# Mutating a nanobody against a DUF1491 domain-containing protein

Target, a DUF1491 domain-containing protein from Alphaproteobacteria: MSLKAKMIVDIIRWSLERQGIQVYIEHKGDSDAGAIFIKHDKGGGLYDVYHRVNDNNIGKKIQFLKTFKEENLNIFFKKQTDIDGDLWLIEVVSKGFDLHSLFLKQDL

Starting nanobody (numbered sequentially, as is the target): QVQLVESGGGLVQAGGSLRLSCAASGFTYSIIFMAWYRQAPGKEREWVAAIRPETGRTKYADSVKGRFTISRDNAKNTVYLQMNSLKPEDTAVYYCYVSGRDDYWGQGTQVTVSA

Folding the sequences together gives this model.
């Protein structure tokens, strides 16, 4: 049995907030099994997006999806929420924080 | 290269059933979700059903809920749409859709439901 989605979100928030990084819940998902997306506001209208995947070879993992400009990001997430209203969308706001390396180290 | 191949469309009488298939190949990254859309003549393309591979969660448009079932065969990397109790208003071209790093669309398969 894997961790519930809300627990994973809480772990992500704690890991970042203890480093002084603000984390916002932009879309609250299903606490048990909601899919999880993280957007990293890097400044300048650019966002790195991460998605939690279930990889049969290595288990569940938060992986980098791609970098979006704001307009394209809004289109992407509207499509996601239109057909899955139970997803989590977490916003991380930090120009200089290396979120990619953080997620490489975590086994979530 | 990514390819989506739909099959299973055709002509059927109202009240009948069809099963659509979409075989996905050439993906080198995670699939975020798979869906069926449809487009009737003179109308905009509309969402019909979706499945999220990570969780197995499914969702249906109200107009097809209880009549259509989306499912996935992981071994064949294929998504299905079982369509029961078909109505003339279900007549449309049905498109397979896959969300990943990019959006991918199949070429479509015609479903025609006669009165």
């Amino acid at each position: 049995m894997s961790l519930k989605a809300k627990m994973i979100v809480d772990i992500i928030r704690w890991s970042l907030e203890r480093q002084g990084i603000q984390v916002y819940i932009e879309h609250k998902g299903d606490s048990d099994a909601g899919a999880i997306f993280i957007k990293h506001d890097k400044g300048g209208g650019l966002y790195d997006v991460y998605h939690r995947v279930n990889d049969n070879n290595i288990g569940k993992k938060i992986q980098f999806l791609k970098t979006f400009k704001e307009e394209n990001l809004n289109i992407f997430f509207k499509k996601q929420t239109d057909i899955d209203g139970d997803l989590w969308l977490i916003e991380v706001v930090s120009k200089g924080f290396d979120l990619h390396s953080l997620f490489l180290k975590q086994d979530l | 290269q990514v390819q989506l191949v739909e099959s299973g469309g055709g002509l059927v009488q109202a009240g009948g059933s069809l099963r659509l298939s979409c075989a996905a190949s050439g993906f080198t990254y995670s699939i975020i979700f798979m869906a069926w859309y449809r487009q009737a003549p003179g109308k905009e393309r509309e969402w019909v059903a979706a499945i999220r591979p990570e969780t197995g969660r499914t969702k249906y448009a109200d107009s097809v809920k209880g009549r259509f079932t989306i499912s996935r065969d992981n071994a064949k990397n294929t998504v299905y749409l079982q369509m029961n109790s078909l109505k003339p208003e279900d007549t449309a071209v049905y498109y397979c859709y896959v969300s990943g790093r990019d959006d991918y669309w199949g070429q479509g398969t015609q479903v025609t439901v006669s009165a």

All structures and effects on binding here are computed predictions, not measurements.

## 1. F33Y

F33, in the nanobody's CDR1, rested against target I83. Following F33Y, predicted binding was reduced, and the starting design remained the parent sequence. Tyrosine kept the I83 contact and also reached target Q80, but its hydroxyl may have been costly to bury beside a hydrophobic side chain.

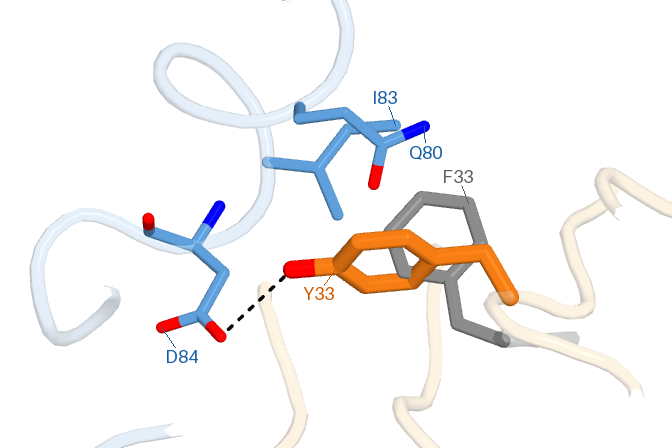
F33Y near target Q80, I83 and D84, with the old side chain in gray, the new one in orange and target residues in blue. These views use one predicted model apiece and draw its polar contacts as dashes; only those that persist from model to model count as bonds in the text.

## 2. K59M

K59, in CDR2, also lay against target I83. The modelled consequence of K59M for complex formation was no real difference, so lysine stayed. Methionine leaned on target D84 instead, and nanobody R57 gained a salt bridge to that aspartate. The charge at position 59 appeared dispensable in this setting.

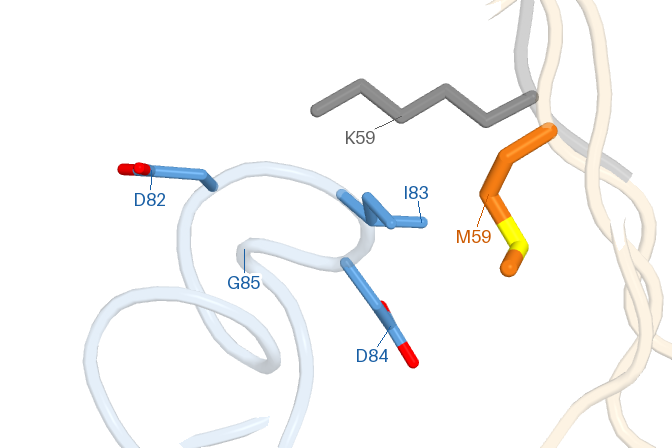
K59M beside target D82, I83, D84 and G85.

## 3. F33R

F33R put a flexible cation in place of the ring touching target I83. Against the parent sequence, the variant was predicted to be weaker and was dropped. Arginine still met I83 and hydrogen bonds appeared elsewhere, but salt bridges from nanobody D102 and D103 to target K66 and K79 disappeared. A charge probably suited this nonpolar contact poorly.

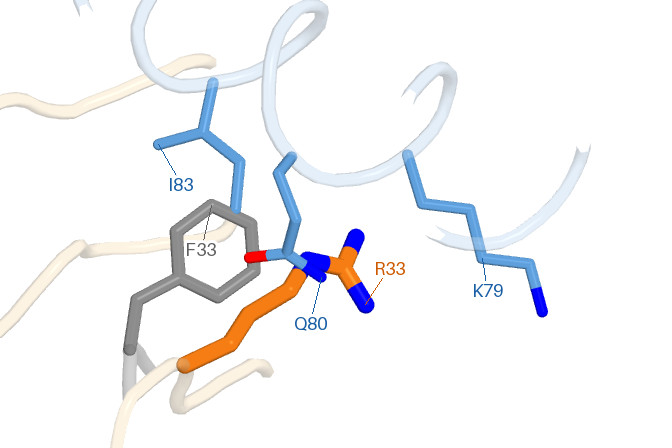
F33R with target K79, Q80 and I83.

## 4. S99G

S99, in CDR3, hydrogen-bonded to target Q80. For S99G, the computed result was parity with the parent sequence, which was retained. Glycine made no consistent contact with the target, suggesting that the serine's bond had contributed little. Hydrogen bonds to a partner often merely replace those to water.

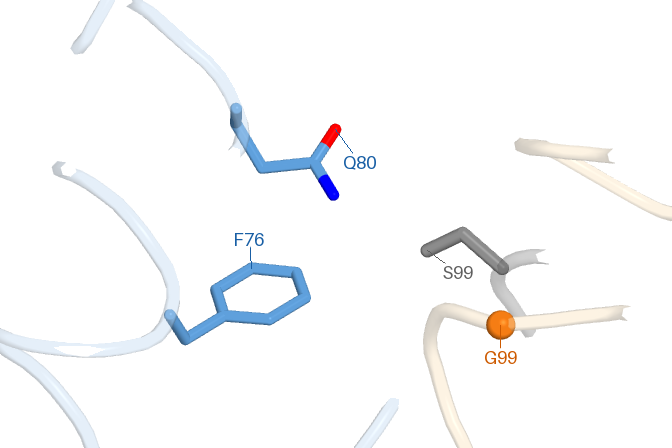
S99G near target F76 and Q80.

## 5. I32V

I32, in CDR1, sat against a largely hydrophobic patch formed by target F37, H51, L65 and F76. With I32V swapped in, the nanobody became a stronger predicted binder and the new parent sequence.

Valine touched only F37 and L65 of that patch. However, nanobody S30 gained hydrogen bonds to target H51 and Q63, and nanobody E54 met target R52. Removing one carbon while keeping a branched, nonpolar side chain may have let the neighboring loops settle more comfortably.

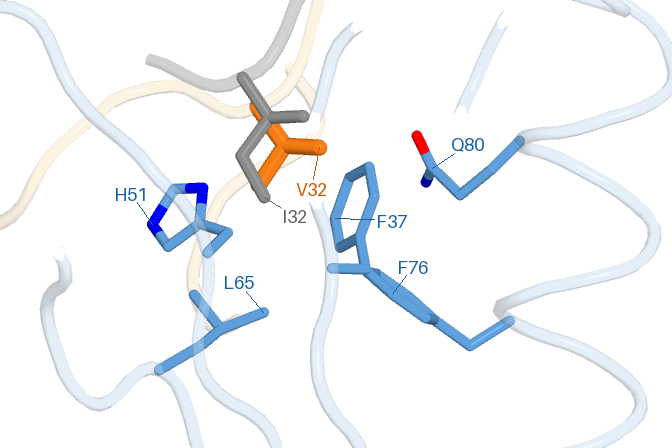
I32V among target F37, H51, L65, F76 and Q80.

## 6. R57K, S99N, G100S and R101E

This variant combined R57K in CDR2 with S99N, G100S and R101E in CDR3. In the parent sequence, R57 formed salt bridges with target D30 and D86, S99 now only grazed target F76 and Q80, and G100 brushed target L65. R101 hydrogen-bonded to the target's L65 backbone and, through its own backbone, to target K66. Together the mutations greatly improved predicted binding, and all were carried forward.

K57 paired with target D84 and D86, N99 hydrogen-bonded to target Q80, and S100 made only glancing contact. E101 kept the backbone bond to K66 and lay against that lysine, while nanobody V32 reached target H51. Replacing a positive charge near K66 may have helped, as may the lysine's fit against the acidic loop, but no single mutation could be given the credit.

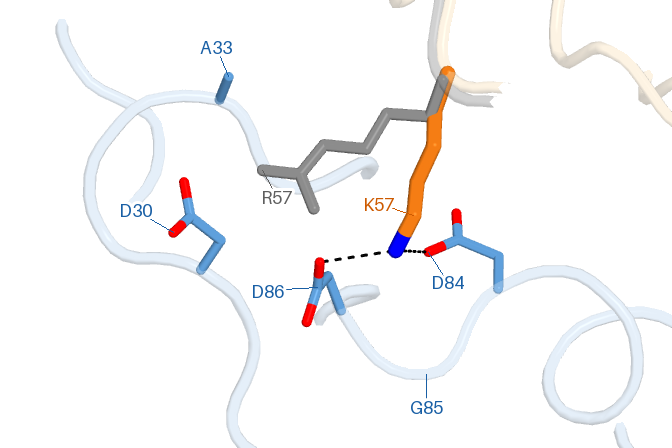
R57K with target D30, A33, D84, G85 and D86.

## 7. D103Y

D103, in CDR3, formed a salt bridge with target K79. Following D103Y, predicted binding was sharply reduced, and the mutation was discarded. The variant could not be placed reliably on the target, so its contacts were unknown. Loss of the charge pair, the bulk of the ring, or both could have been responsible.

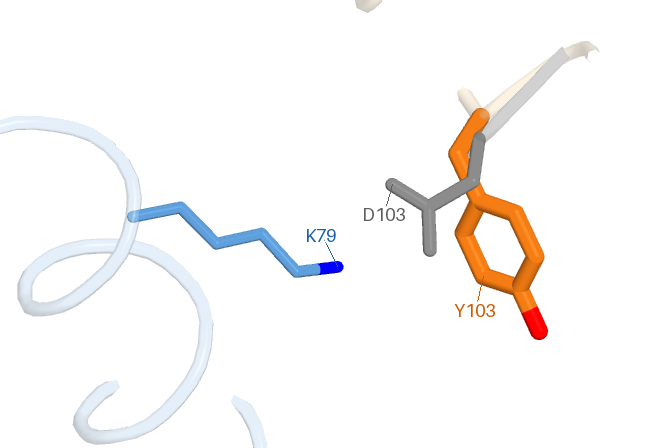
D103Y laid onto the parent sequence's pose, beside target K79.

## 8. E54P

E54, in CDR2, lay along target R52, V53 and N54. The modelled consequence of E54P was a large loss of binding, so glutamate stayed. Proline only skimmed target R52 and N54, and nanobody V32 lost touch with target H51. Proline restricts the backbone and has no amide hydrogen to donate, so placing one directly after nanobody P53 may have distorted the loop.

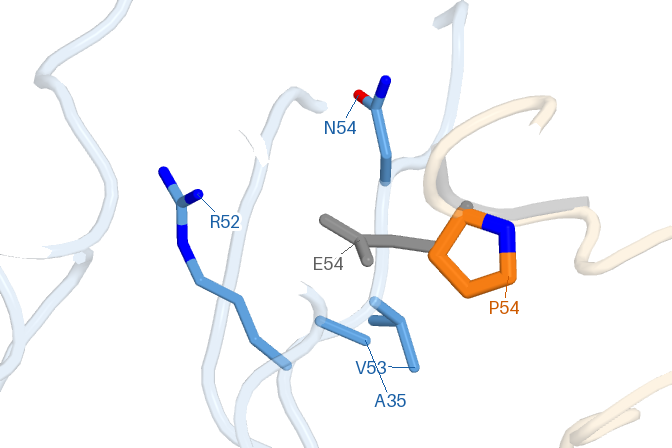
E54P near target A35, R52, V53 and N54.

## 9. N99E

N99E lengthened and charged the CDR3 side chain that hydrogen-bonded to target Q80. Compared with the parent sequence, it was predicted to be far weaker and was not kept.

Glutamate preserved the Q80 bond and added contact with target F76. Yet nanobody V32, W47 and R52 lost their respective contacts with target H51, I83 and A35. Since serine, glycine and asparagine had all been accommodated here, a longer, charged group beside F76 plausibly disturbed the wider fit.

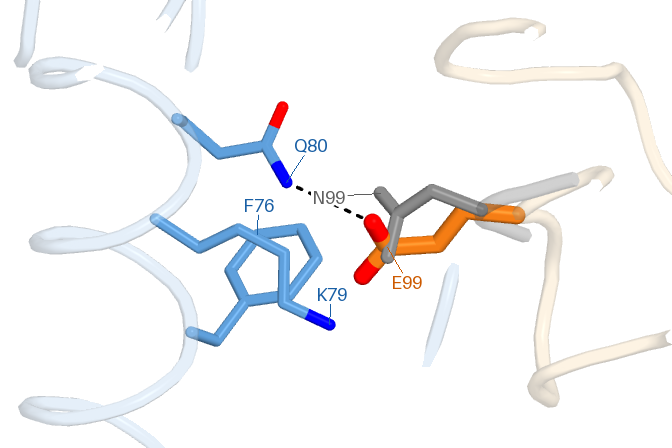
N99E with target F76, K79 and Q80.

## 10. E54S

E54S shortened the CDR2 residue lying along target R52, V53 and N54. The computed result was parity with the parent sequence, which stayed in place. Serine touched those residues and target A35 only lightly. Because shedding the glutamate's contacts cost so little, the earlier proline penalty more likely came from the backbone.

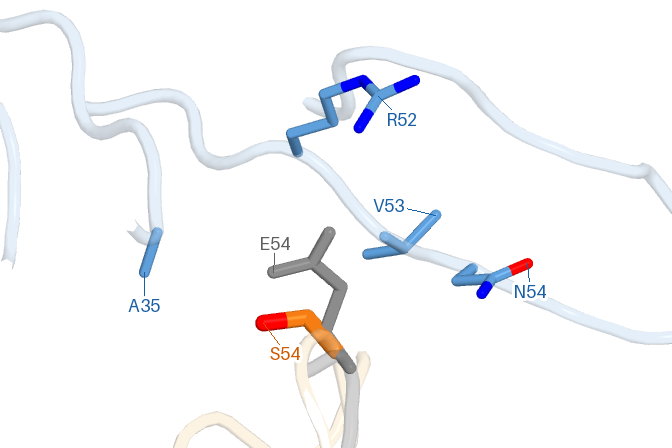
E54S near target A35, R52, V53 and N54.

## 11. A50F

A50, in CDR2, tucked its methyl group against target I83. With A50F swapped in, the nanobody ended up a weaker predicted binder, and alanine was retained. The ring reached both I83 and target D84, but nanobody R52 lost its hydrogen bond to target Q80 and its packing against D84. Despite new polar contacts elsewhere, the extra bulk seemed to crowd that arginine.

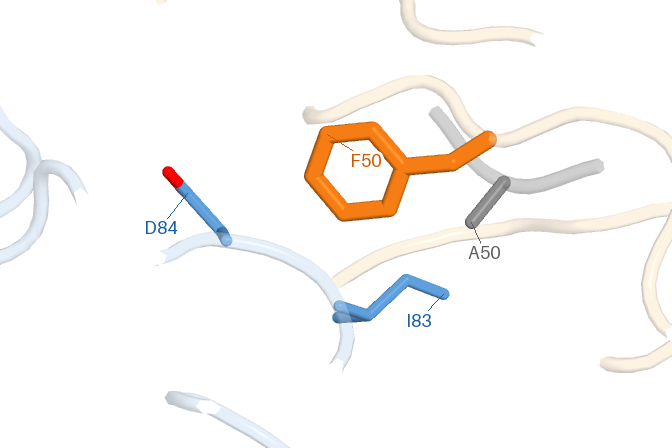
A50F against target I83 and D84.

## 12. Y29S

Y29, in CDR1, made only marginal contact with target L65. Y29S improved predicted binding, and the variant became the parent sequence.

Serine was just as marginal a partner for L65, so direct contact did not explain the gain. Nanobody S30 recovered a hydrogen bond to target Q63 that had lapsed in variant 6. Nanobody E54 traded packing on target N54 for a backbone hydrogen bond to it, and also met target K60. Removing the ring may have let the loops shift.

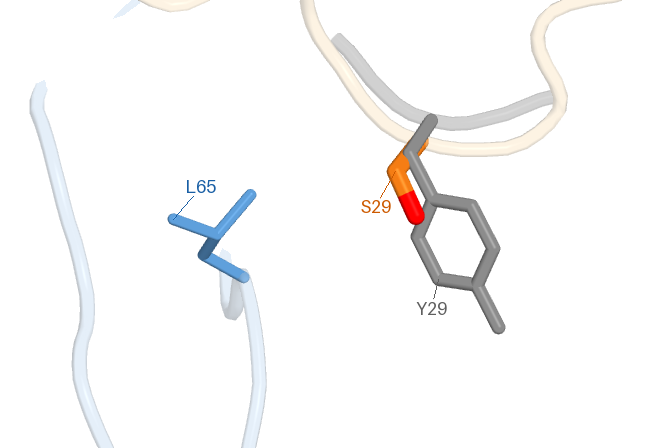
Y29S near target L65.

## 13. A50P, R52G, K59R and E101Y

This variant combined A50P, R52G and K59R in CDR2 with E101Y in CDR3. A50 and K59 had touched target I83, with K59 also bonding to the target's D82 backbone, and E101 had lain against target L65 and K66. Nanobody R52 had contacted target A35 and F37, hydrogen-bonded to Q80 and formed a salt bridge with D84.

Following these mutations, predicted binding fell steeply, and none was kept. No dependable pose emerged. Removing the well-connected arginine was a plausible cause, but so was putting proline at position 50, and the effects could not be separated.

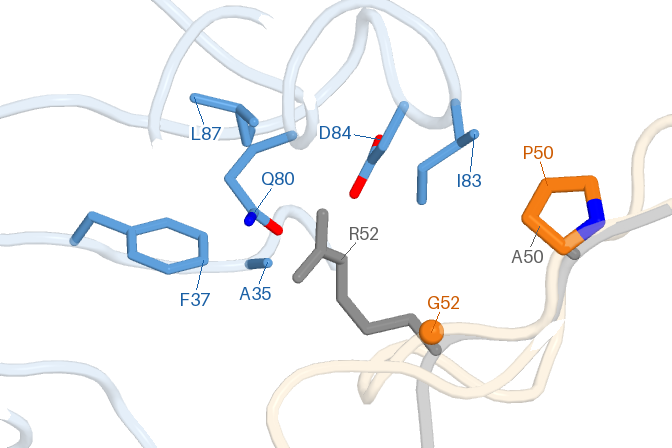
R52G and A50P laid onto the parent sequence's pose, with target A35, F37, Q80, I83, D84 and L87.

## 14. E101D

E101, in CDR3, rested on target L65 and K66 and bonded to K66 through its backbone. The modelled consequence of E101D was essentially no difference, so glutamate stayed. Aspartate gave up the packing but preserved the backbone bond and the negative charge, suggesting that side-chain length mattered little here.

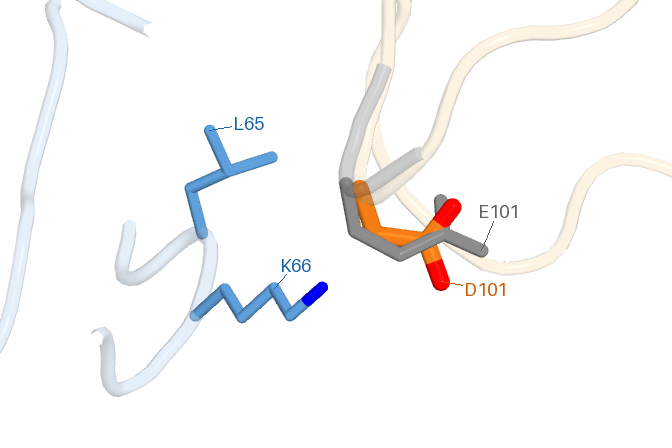
E101D beside target L65 and K66.

## 15. F33L

By this stage, nanobody F33 lay across target K79, Q80 and I83. Against the parent sequence, F33L was predicted to be much weaker and was dropped. Leucine reached only I83, while nanobody W47 and A50 lost that residue and V32 lost target H51. Hydrophobicity alone was apparently insufficient, and the broad, flat ring may have helped seat the surrounding residues.

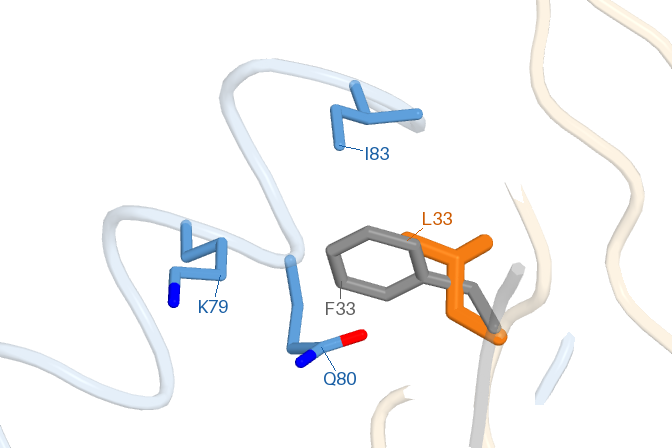
F33L with target K79, Q80 and I83.

## 16. F33H

F33H put a smaller, polar ring in place of the one spanning target K79, Q80 and I83. The computed result was a loss relative to the parent sequence, so phenylalanine stayed. Histidine kept I83 and hydrogen-bonded to Q80 but no longer touched K79. Taken with tyrosine, arginine and leucine, this suggested a site that preferred a side chain both aromatic and nonpolar.

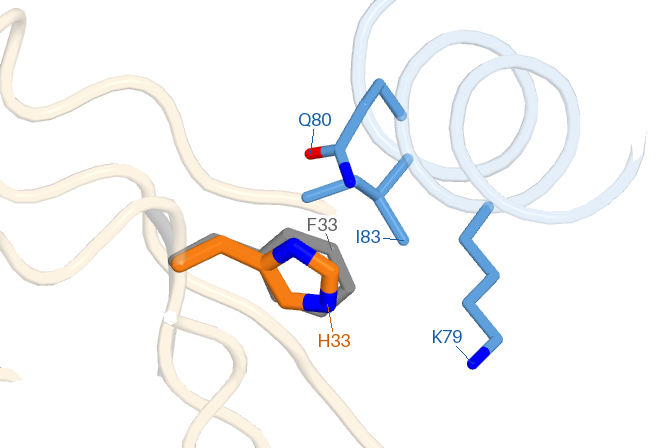
F33H with target K79, Q80 and I83.

## 17. R52L, E54R, K57L and S100H

This variant joined R52L, E54R and K57L in CDR2 with S100H in CDR3. Nanobody R52 had engaged target A35, F37, Q80 and D84, and K57 had paired with target D84 and D86. E54 had run along target R52, V53 and N54 and formed a salt bridge with target K60, while S100 had just brushed target L65 and F76.

With these mutations swapped in, the nanobody was a far weaker predicted binder, and the parent sequence was retained. The model found no convincing pose. The variant removed both cations facing the acidic loop and introduced one near target R52 and K60. Poor charge matching was therefore a likely cause, though no mutation was tested alone.

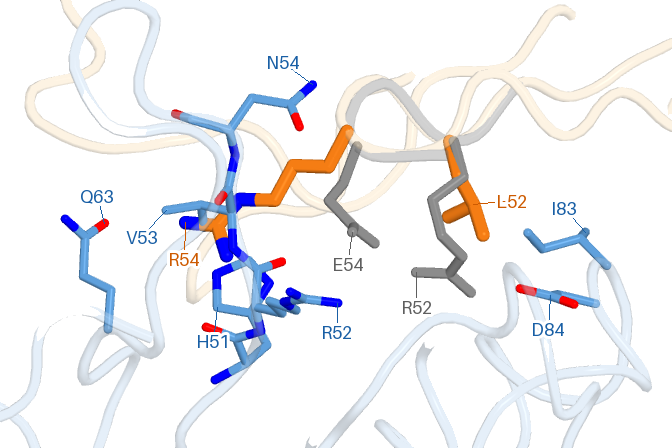
E54R and R52L laid onto the parent sequence's pose, with target H51, R52, V53, N54, Q63, I83 and D84.

## The resulting design

Variant 12 was the best overall, carrying Y29S, I32V, R57K, S99N, G100S and R101E. It was predicted to bind far better than the starting nanobody, with a confidently modelled interface.

Final sequence: QVQLVESGGGLVQAGGSLRLSCAASGFTSSIVFMAWYRQAPGKEREWVAAIRPETGKTKYADSVKGRFTISRDNAKNTVYLQMNSLKPEDTAVYYCYVNSEDDYWGQGTQVTVSA

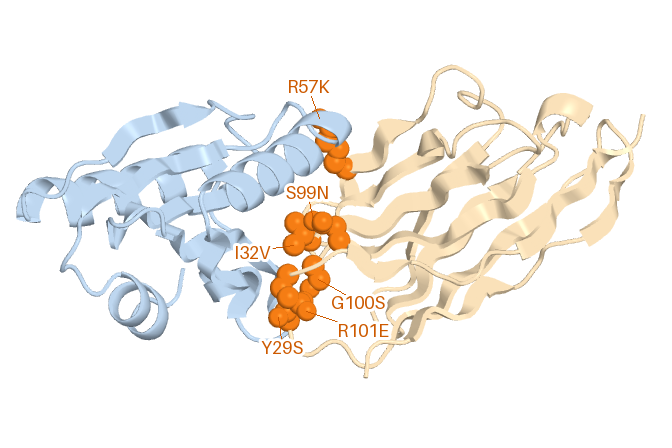
The whole final complex, with the target in pale blue, the nanobody in pale orange and side chains that differ from the start as orange spheres.

## What the predictions favor against this target

The predictions favored closely fitted nonpolar side chains at two sites. The target patch of F37, H51, L65 and F76 preferred valine to isoleucine at nanobody position 32. The target helix bearing K79, Q80 and I83 preferred phenylalanine at 33 to every replacement tried, with nanobody W47 and a small A50 also meeting I83.

Around these sites, the favored designs matched the target's charges. Nanobody R52 and K57 faced the acidic loop containing target D84 and D86, D103 paired with target K79, and an acidic residue at 101 sat beside target K66. The evidence for 52, 57 and 101 came largely from combined mutations, so their individual importance remained uncertain.

Serine was favored over tyrosine at nanobody position 29, and small, neutral residues suited 99, near target Q80. Position 54 tolerated serine, and 59 tolerated methionine. The changes to avoid were proline at 54, glutamate at 99, tyrosine at 103, a bulky ring at 50 and the tested replacements for F33. An added contact was seldom enough to improve predicted binding, especially when it came at the expense of neighboring ones.